Mutations at the interface of a minibinder designed against bacteriohemerythrin

The target was bacteriohemerythrin from Campylobacter armoricus.

Target sequence: MIKWANEYSVHNKIIDDQHKALFEIAKKAYLIAENHASISEIKSVLSELFDYIKTHFKDEEAYMEKIAYPDLAHHKKIHQEITNSLITLVKNIKTINGFKEQLNVITEKWLLEHILKEDMKYYKYEKQKLKEKQGYSFEEDTLTIETSTNPPPS

Starting binder sequence: QAQSESGSESEEQAELKEQAMWLLEQIKELLEYLQAAGDEDAVKYYFFFIVFEAAFNNGDGEDLEEILEELREVLEELQEAVEEAQ

Backbone model:
Amino acid sequence: MIKWANEYSVHNKIIDDQHKALFEIAKKAYLIAENHASISEIKSVLSELFDYIKTHFKDEEAYMEKIAYPDLAHHKKIHQEITNSLITLVKNIKTINGFKEQLNVITEKWLLEHILKEDMKYYKYEKQKLKEKQGYSFEEDTLTIETSTNPPPS
Amino acid sequence: QAQSESGSESEEQAELKEQAMWLLEQIKELLEYLQAAGDEDAVKYYFFFIVFEAAFNNGDGEDLEEILEELREVLEELQEAVEEAQ
């Protein structure tokens, strides 16, 4: 089970807090998959997950638009695919145990891999754009200018 | 009454199951209405419906009273949502 670590930060407090909340939801989903969970506990996890996805995707897309992230349309499509996967999971559920298993799979593999891989891309983009907009990197950052002198010597 | 303790448990459980089936059917009807009306939260309640239906169908009756309580709560929420949609 993956736990939050500071290297997953996208250096946006609102989005980081939402990402931390997803790790807590994923922990709950894991526990209901591993244990005999009450219907109330299962309902609570579903409600938290649905509300999280709706709010977080909206906030994240707004942030990516604010920073002019060039792959925003692709990222929105990933968000749509995650949402549609949850709908399909619900439509195909036949047993409580099968549902709890699939819910754990979705929250750990799909949503968390999204945070660790796709969200990190817009953070790296913003970090690079901020360096370019400052119009300089002090002389130590001038060494990184070698990567911007295109093409590299080799 | 002593005689009905065994029969009363079976008969009481049958009554609870009948109530749950009625609630599930009412919830399904309201969800179909909200889904047709384009309600944004209908998907969440559809999630609840599927889970509760699976729990009811596969349960040993151990959680039947809890299932009934949750079904009543969801029904209330859906009735309010339908009233707001109209």
């Amino acid at each position: 089970m993956i736990k939050w670590a500071n290297e997953y930060s996208v250096h946006n407090k609102i989005i980081d807090d939402q990402h931390k909340a997803l790790f807590e939801i994923a922990k709950k989903a894991y526990l209901i998959a591993e244990n005999h969970a009450s219907i109330s506990e299962i309902k609570s996890v579903l409600s938290e997950l649905f509300d999280y996805i709706k709010t977080h995707f909206k906030d994240e897309e707004a942030y990516m638009e604010k920073i002019a992230y060039p792959d925003l349309a692709h990222h929105k499509k990933i968000h749509q695919e995650i949402t549609n996967s949850l709908i399909t999971l619900v439509k195909n559920i036949k047993t409580i145990n099968g549902f709890k298993e699939q819910l754990n799979v979705i929250t750990e593999k799909w949503l968390l891999e999204h945070i660790l891989k796709e969200d990190m891309k817009y953070y790296k983009y913003e970090k690079q754009k901020l360096k370019e907009k400052q119009g300089y990197s002090f002389e130590e950052d001038t060494l990184t200018i070698e990567t911007s002198t295109n093409p590299p010597p080799s | 009454q002593a005689q009905s303790e065994s029969g009363s448990e079976s008969e009481e459980q049958a009554e609870l199951k009948e109530q749950a089936m009625w609630l599930l059917e009412q919830i399904k009807e309201l969800l179909e209405y909200l889904q047709a009306a384009g309600d944004e939260d209908a998907v969440k309640y559809y999630f609840f419906f599927i889970v509760f239906e699976a729990a009811f169908n596969n349960g040993d009756g151990e959680d039947l009273e809890e299932i009934l309580e949750e079904l009543r709560e969801v029904l209330e929420e859906l009735q309010e949502a339908v009233e707001e949609a109209q």

All structures were computed, and every effect on binding is a prediction drawn from them, not a measurement.

With the starting design as the baseline, tyrosine in place of the binder's Phe52, together with aspartate in place of its Glu66, greatly lowered predicted affinity. Phe52, on helix 2, had rested against target Ile39 and Lys43, while Glu66, on helix 3, had hydrogen-bonded to the backbone of target Ser40. The variant could not be placed reliably on the target. The added hydroxyl or the shorter acid could have been responsible, and neither mutation was kept.

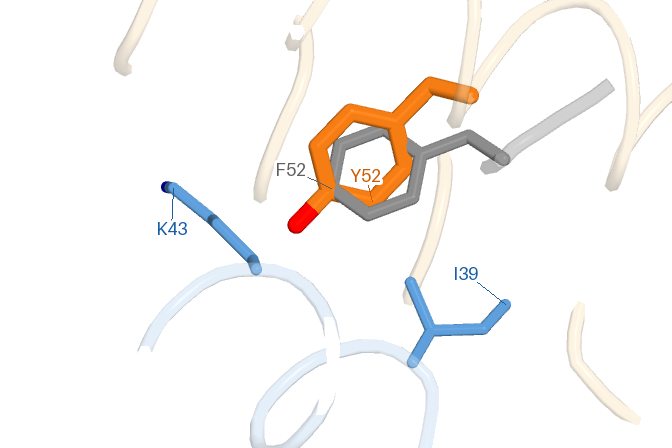
Tyrosine in place of binder Phe52, with the old side chain in gray, the new one in orange, and target Ile39 and Lys43 in blue. The close-ups each come from a single predicted structure, whose polar contacts are dashed; the text follows the consensus of the predictions, so the two can differ.

Had glutamate in place of Phe47 been adopted, the target would have been held far more weakly, according to the prediction. This helix 2 ring had lain against target Leu46, Leu86 and Val90, and with glutamate no dependable binding arrangement emerged. Burying a charge among those nonpolar side chains was probably too costly, and the baseline stood.

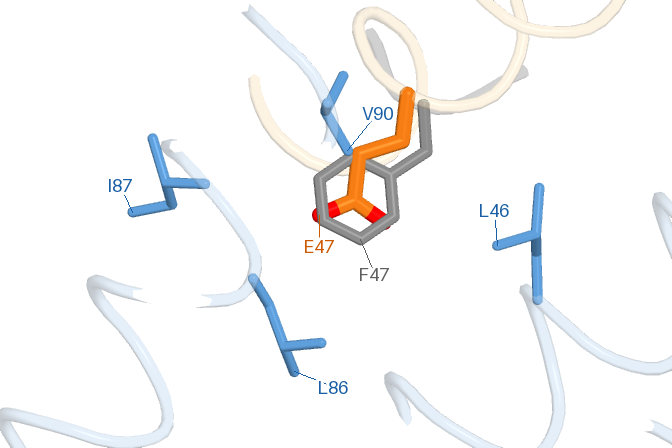
Glutamate in place of binder Phe47, overlaid on the earlier pose beside target Leu46, Leu86, Ile87 and Val90.

Once given lysine in place of Tyr46 and arginine in place of Glu66, the binder was predicted to bind much more loosely. Tyr46 had leaned on target Lys91, so lysine may have brought like charges together, while arginine could not accept a backbone hydrogen bond from target Ser40 as glutamate could. The variant's position on the target was too uncertain to check either idea, and it was set aside.

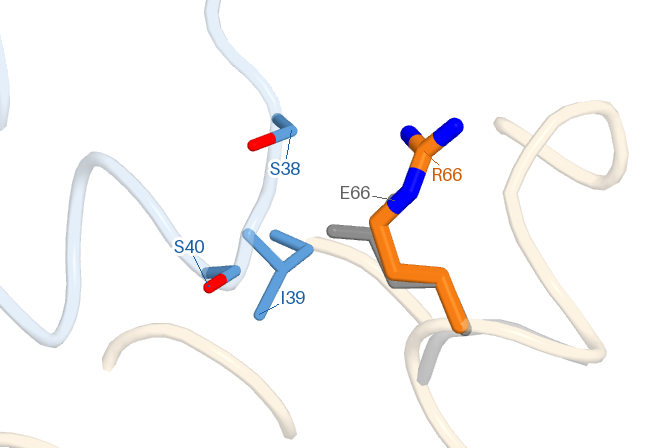
Arginine in place of binder Glu66, overlaid on the earlier pose beside target Ser38, Ile39 and Ser40.

Relative to the baseline, glycine in place of Phe47 seemed to favor complex formation in the model. Glycine only grazed target Leu46, Phe50 and Val90, which did not explain the gain. Elsewhere, however, binder Glu66 came to lie against target Ile39 and hydrogen-bond to its backbone, suggesting that removal of the bulky ring let the binder settle differently. This variant became the baseline.

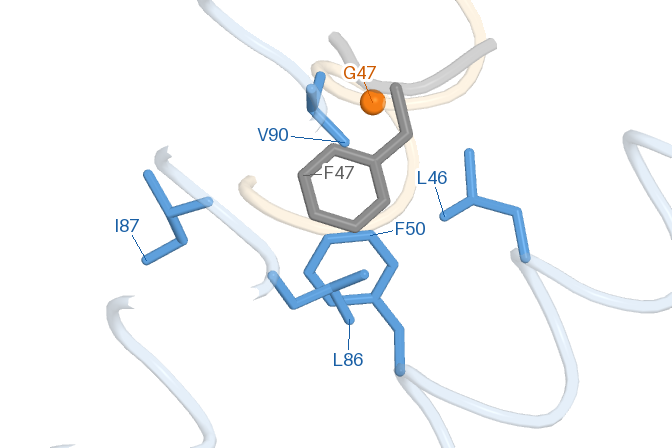
Glycine in place of binder Phe47, with target Leu46, Phe50, Leu86, Ile87 and Val90.

Against that baseline, valine in place of Glu40 and lysine in place of Glu73 lowered computed affinity. Glu40, in a binder loop, had formed a salt bridge with target Lys54, and Glu73, on helix 3, another with target Lys43. Neither replacement made lasting contact, and binder Glu70 lost its hydrogen bond to target Ser40. The loss of charge pairing was a plausible cause, and the mutations were dropped.

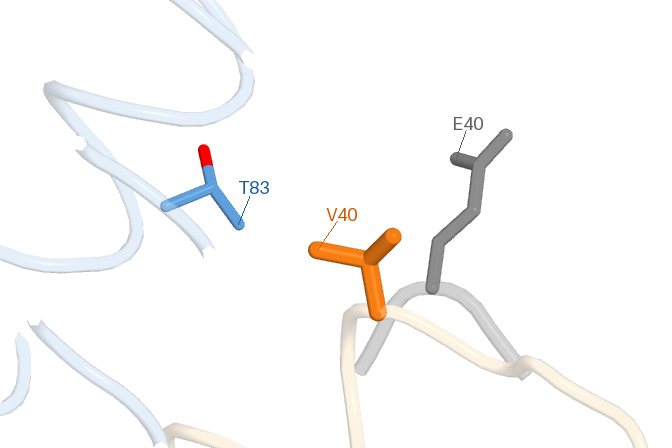
Valine in place of binder Glu40 near target Thr83, with the old binder overlaid on the new pose.

With phenylalanine adopted in place of Val51, the target was expected to be held more tightly. From helix 2, valine had reached only target Phe99. The ring kept that contact and extended to target Ile39, Ile42, Lys43, Leu46, Ile93 and Ile96, apparently filling a largely hydrophobic pocket. This seemed to outweigh the loss of contacts from binder Ala55, Asn58 and Glu73 to target Ile96, Lys94 and Lys43, respectively. Phe51 was carried forward.

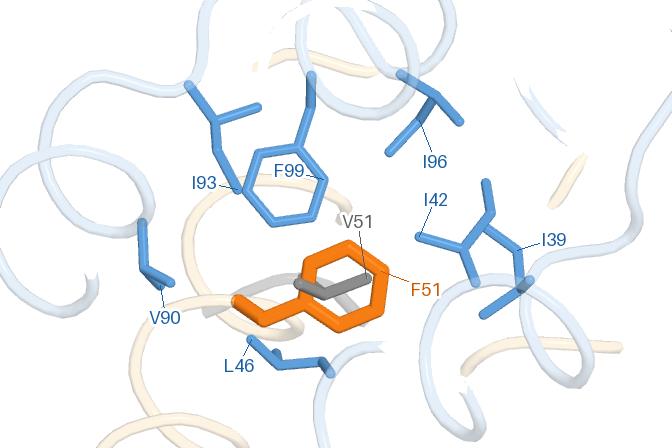
Phenylalanine in place of binder Val51, among target Ile39, Ile42, Leu46, Val90, Ile93, Ile96 and Phe99.

Once tyrosine stood in place of Phe51, the binder was predicted to bind far more loosely. No well-defined complex was obtained, although the only addition was a hydroxyl. The pocket around target Ile42, Leu46 and Phe99 presumably lacked either room or a hydrogen-bonding partner for it, and phenylalanine stayed.

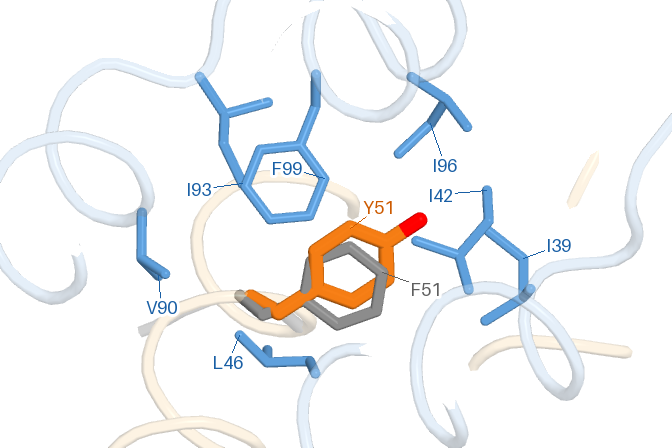
Tyrosine in place of binder Phe51, overlaid on the earlier pose among target Ile39, Ile42, Leu46, Ile93, Ile96 and Phe99.

Compared with the baseline, asparagine in place of Asp41 and tyrosine in place of Phe52 appeared to disfavor the modelled complex. At binder position 41, a salt bridge to target Lys54 gave way to a hydrogen bond, although a close approach to the like charge of target Asp51 was also relieved. Tyr52 still met target Lys43 but no longer Ile39, and binder Glu70 lost its salt bridge to that lysine. The variant was not kept. Tyr52 had now appeared in two unfavorable pairs, but neither isolated its effect.

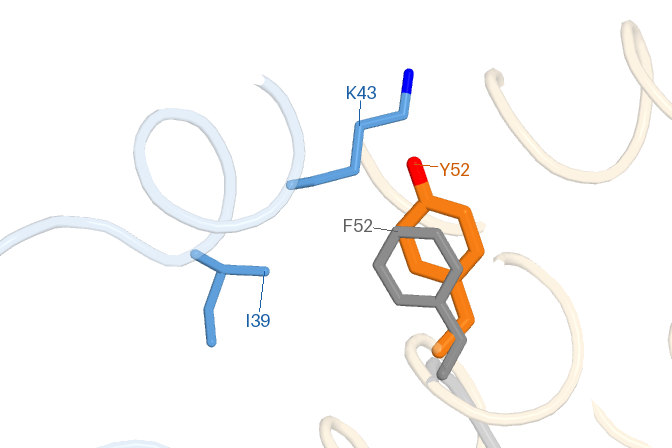
Tyrosine in place of binder Phe52, beside target Ile39 and Lys43.

Set against the same baseline, alanine in place of Lys44 sharply reduced predicted affinity. This helix 2 lysine had lain against target Phe50 and formed a salt bridge with target Asp51. A methyl group offered neither the reach nor the charge, which may be why the variant found no reliable placement. Lysine was retained.

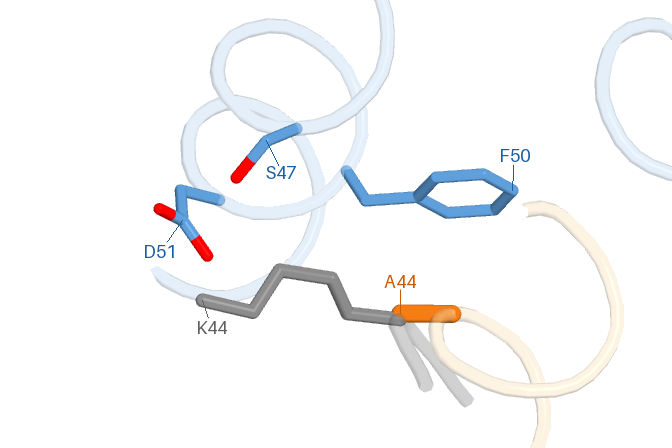
Alanine in place of binder Lys44, with target Ser47, Phe50 and Asp51.

Had alanine in place of Ile50 and isoleucine in place of Phe51 been adopted, the target would have been held about equally tightly in the model. Binder position 50 exchanged target Val90 and Lys91 for Ile93, and Ile51 covered less of the pocket, touching target Ile42, Ile96 and Phe99. Gains elsewhere may have compensated, among them a salt bridge from binder Glu40 to target Lys54 and contact between binder Ala54 and target Ile96. The baseline was unchanged.

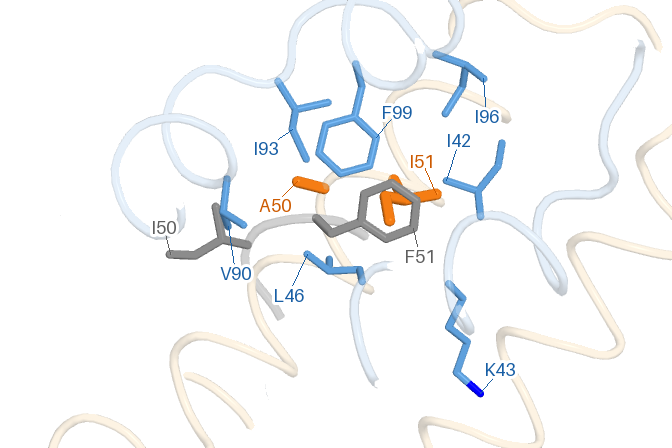
Isoleucine in place of binder Phe51 and alanine in place of Ile50, with target Ile42, Leu46, Val90, Ile93, Ile96 and Phe99.

Once it carried alanine in place of Phe51, the binder was computed to bind much more loosely. Its position on the target became uncertain, probably because alanine left vacant the hydrophobic pocket that the ring had occupied. The mutation was discarded.

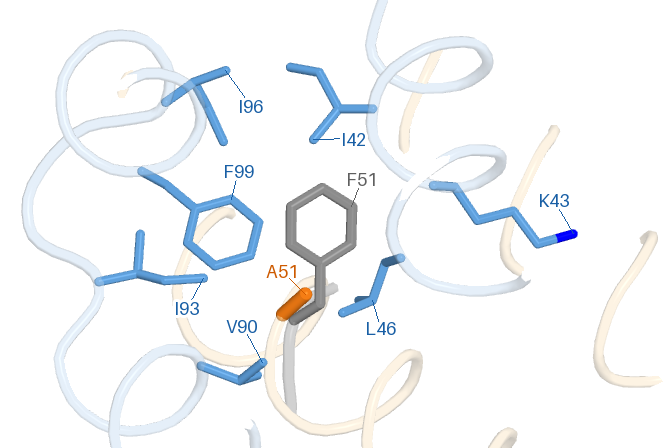
Alanine in place of binder Phe51, overlaid on the earlier pose among target Ile42, Leu46, Ile93, Ile96 and Phe99.

Relative to the baseline, isoleucine in place of Lys44 was predicted to disfavor complex formation strongly. As with alanine, no trustworthy arrangement was found. Greater hydrophobic bulk near target Phe50 apparently could not replace a flexible chain whose charged tip paired with target Asp51, and Lys44 remained.

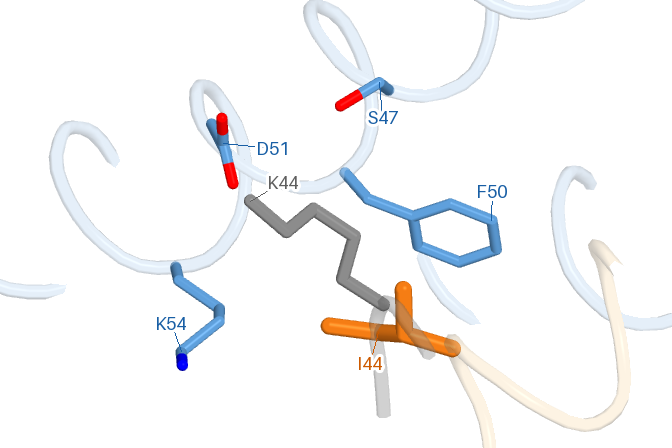
Isoleucine in place of binder Lys44, with target Ser47, Phe50, Asp51 and Lys54.

With the baseline as reference, alanine in place of Gly47 raised predicted affinity. The methyl group settled against target Phe50 and Val90, which glycine had only brushed. Binder Ala55 regained contact with target Ile96, and binder Asn58 its hydrogen bond to the backbone of target Lys94. The site seemed to suit a small nonpolar side chain, and alanine's greater helical preference may also have helped. Ala47 entered the baseline.

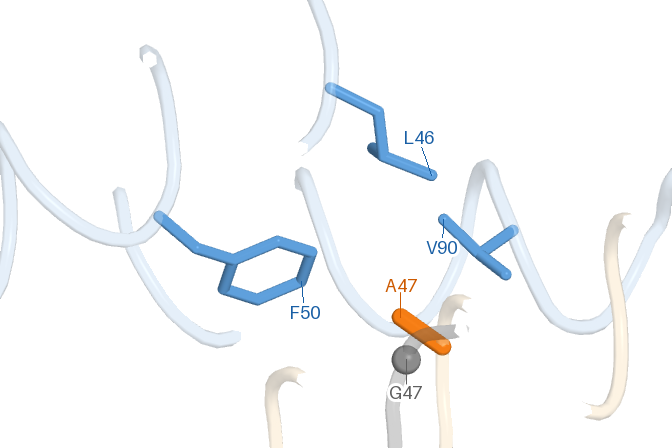
Alanine in place of binder Gly47, with target Leu46, Phe50 and Val90.

On adoption of proline in place of Val43 and leucine in place of Phe48, the target was expected to be held more tightly. Pro43, near the start of helix 2, where proline is more easily tolerated, kept contact with target Phe50 but not Ile87. Leu48 retained target Leu46 but gave up Lys43 and Ser47. Binder Lys44 now lay along target Ser47 and Asp51, and binder Glu73 recovered its salt bridge to target Lys43, although binder Ile50 and Ala55 parted from target Lys91 and Ile96. Smaller side chains may have let the charged residues fit more closely, but neither mutation could be credited alone. Both were carried forward.

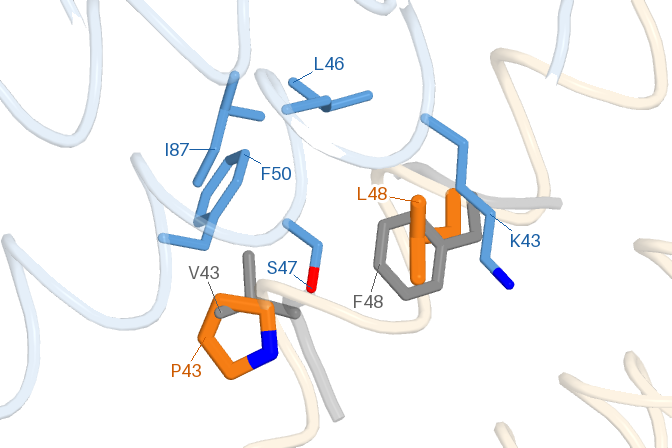
Leucine in place of binder Phe48 and proline in place of Val43, with target Lys43, Leu46, Ser47, Phe50 and Ile87.

Once it had tyrosine in place of Lys44 and methionine in place of Ile50, the binder was predicted to bind far more loosely. Tyr44 touched target Phe50 and Lys54 but could not form the salt bridge to target Asp51, and Met50 met target Lys91 instead of Val90. Binder Pro43 also came away from target Phe50. The lost lysine was the likelier cause, given the earlier single mutations, though methionine may have contributed. Neither change was kept.

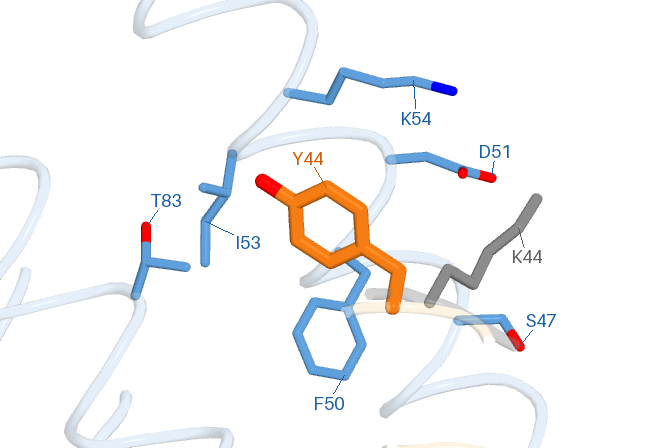
Tyrosine in place of binder Lys44, with target Ser47, Phe50, Asp51, Ile53, Lys54 and Thr83.

Compared with the baseline, methionine in place of Tyr46 seemed to leave modelled complex formation essentially unaffected. Both side chains reached from helix 2 to target Ile87 and Lys91, suggesting that this contact did not require an aromatic ring. Binder Ile50 and Ala55 returned to target Lys91 and Ile96 without evident benefit, and tyrosine was retained.

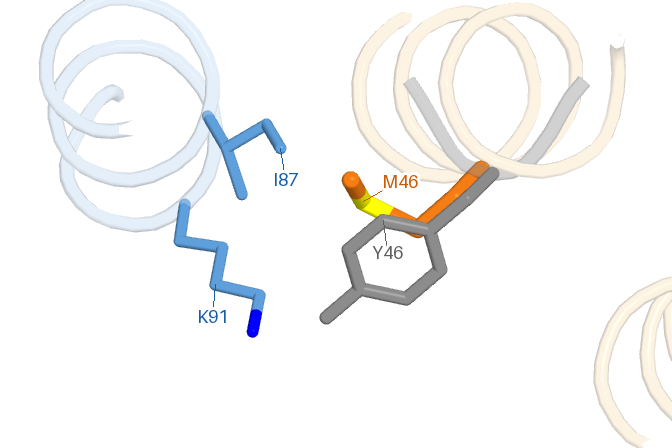
Methionine in place of binder Tyr46, beside target Ile87 and Lys91.

Isoleucine in place of Ala54 kept predicted affinity at about the baseline level. Alanine, late in helix 2, had touched only target Ile93, whereas isoleucine also reached target Lys94, Thr95, Ile96 and Phe99. The contacts did not explain why this wider footprint brought no gain, and the mutation was not adopted.

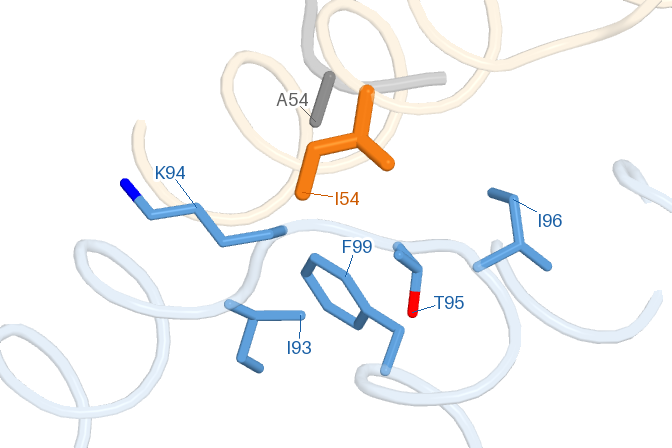
Isoleucine in place of binder Ala54, with target Ile93, Lys94, Thr95, Ile96 and Phe99.

The best design overall carried proline in place of Val43, alanine in place of Phe47, leucine in place of Phe48 and phenylalanine in place of Val51. It was predicted to bind far better than the starting design, and its interface was modelled with confidence.

Final binder sequence: QAQSESGSESEEQAELKEQAMWLLEQIKELLEYLQAAGDEDAPKYYALFIFFEAAFNNGDGEDLEEILEELREVLEELQEAVEEAQ

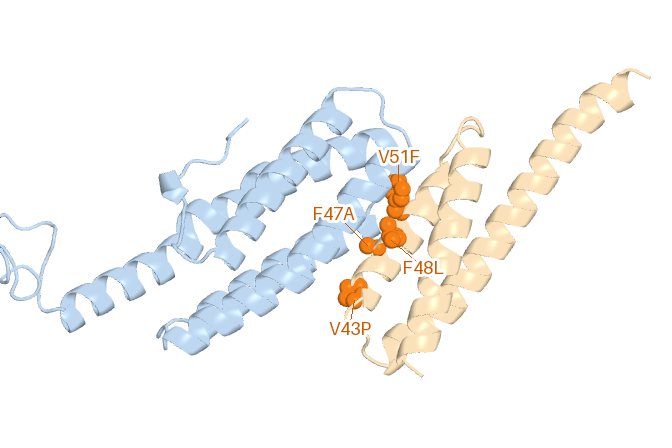
The whole final complex, with the target in pale blue, the binder in pale orange and the side chains that differ from the start as orange spheres.

Taken together, the predictions favored a binder whose helix 2 matched side-chain size to the target's hydrophobic surface. Binder position 51 called for a large nonpolar residue in the pocket around target Ile42, Leu46, Ile96 and Phe99. Phenylalanine served well, and isoleucine was comparable when accompanied by Ala50. Position 47, facing target Phe50 and Val90, did best with alanine. Position 44 favored lysine, which lay across target Phe50 and paired with target Asp51. Pro43 and Leu48 helped as a pair, while position 46 tolerated methionine and position 54 isoleucine.

Around this core, the predictions favored keeping binder Phe52 against target Ile39, binder Glu66 at the backbone of target Ile39 and Ser40, and acidic residues at binder positions 40, 41, 70 and 73 facing target Lys58, Lys54 and Lys43, although this evidence came only from paired mutations and modelled contacts. They argued against a charge or a bulky ring at binder position 47, a hydroxyl-bearing ring or a very small side chain at position 51, and giving up the lysine at position 44.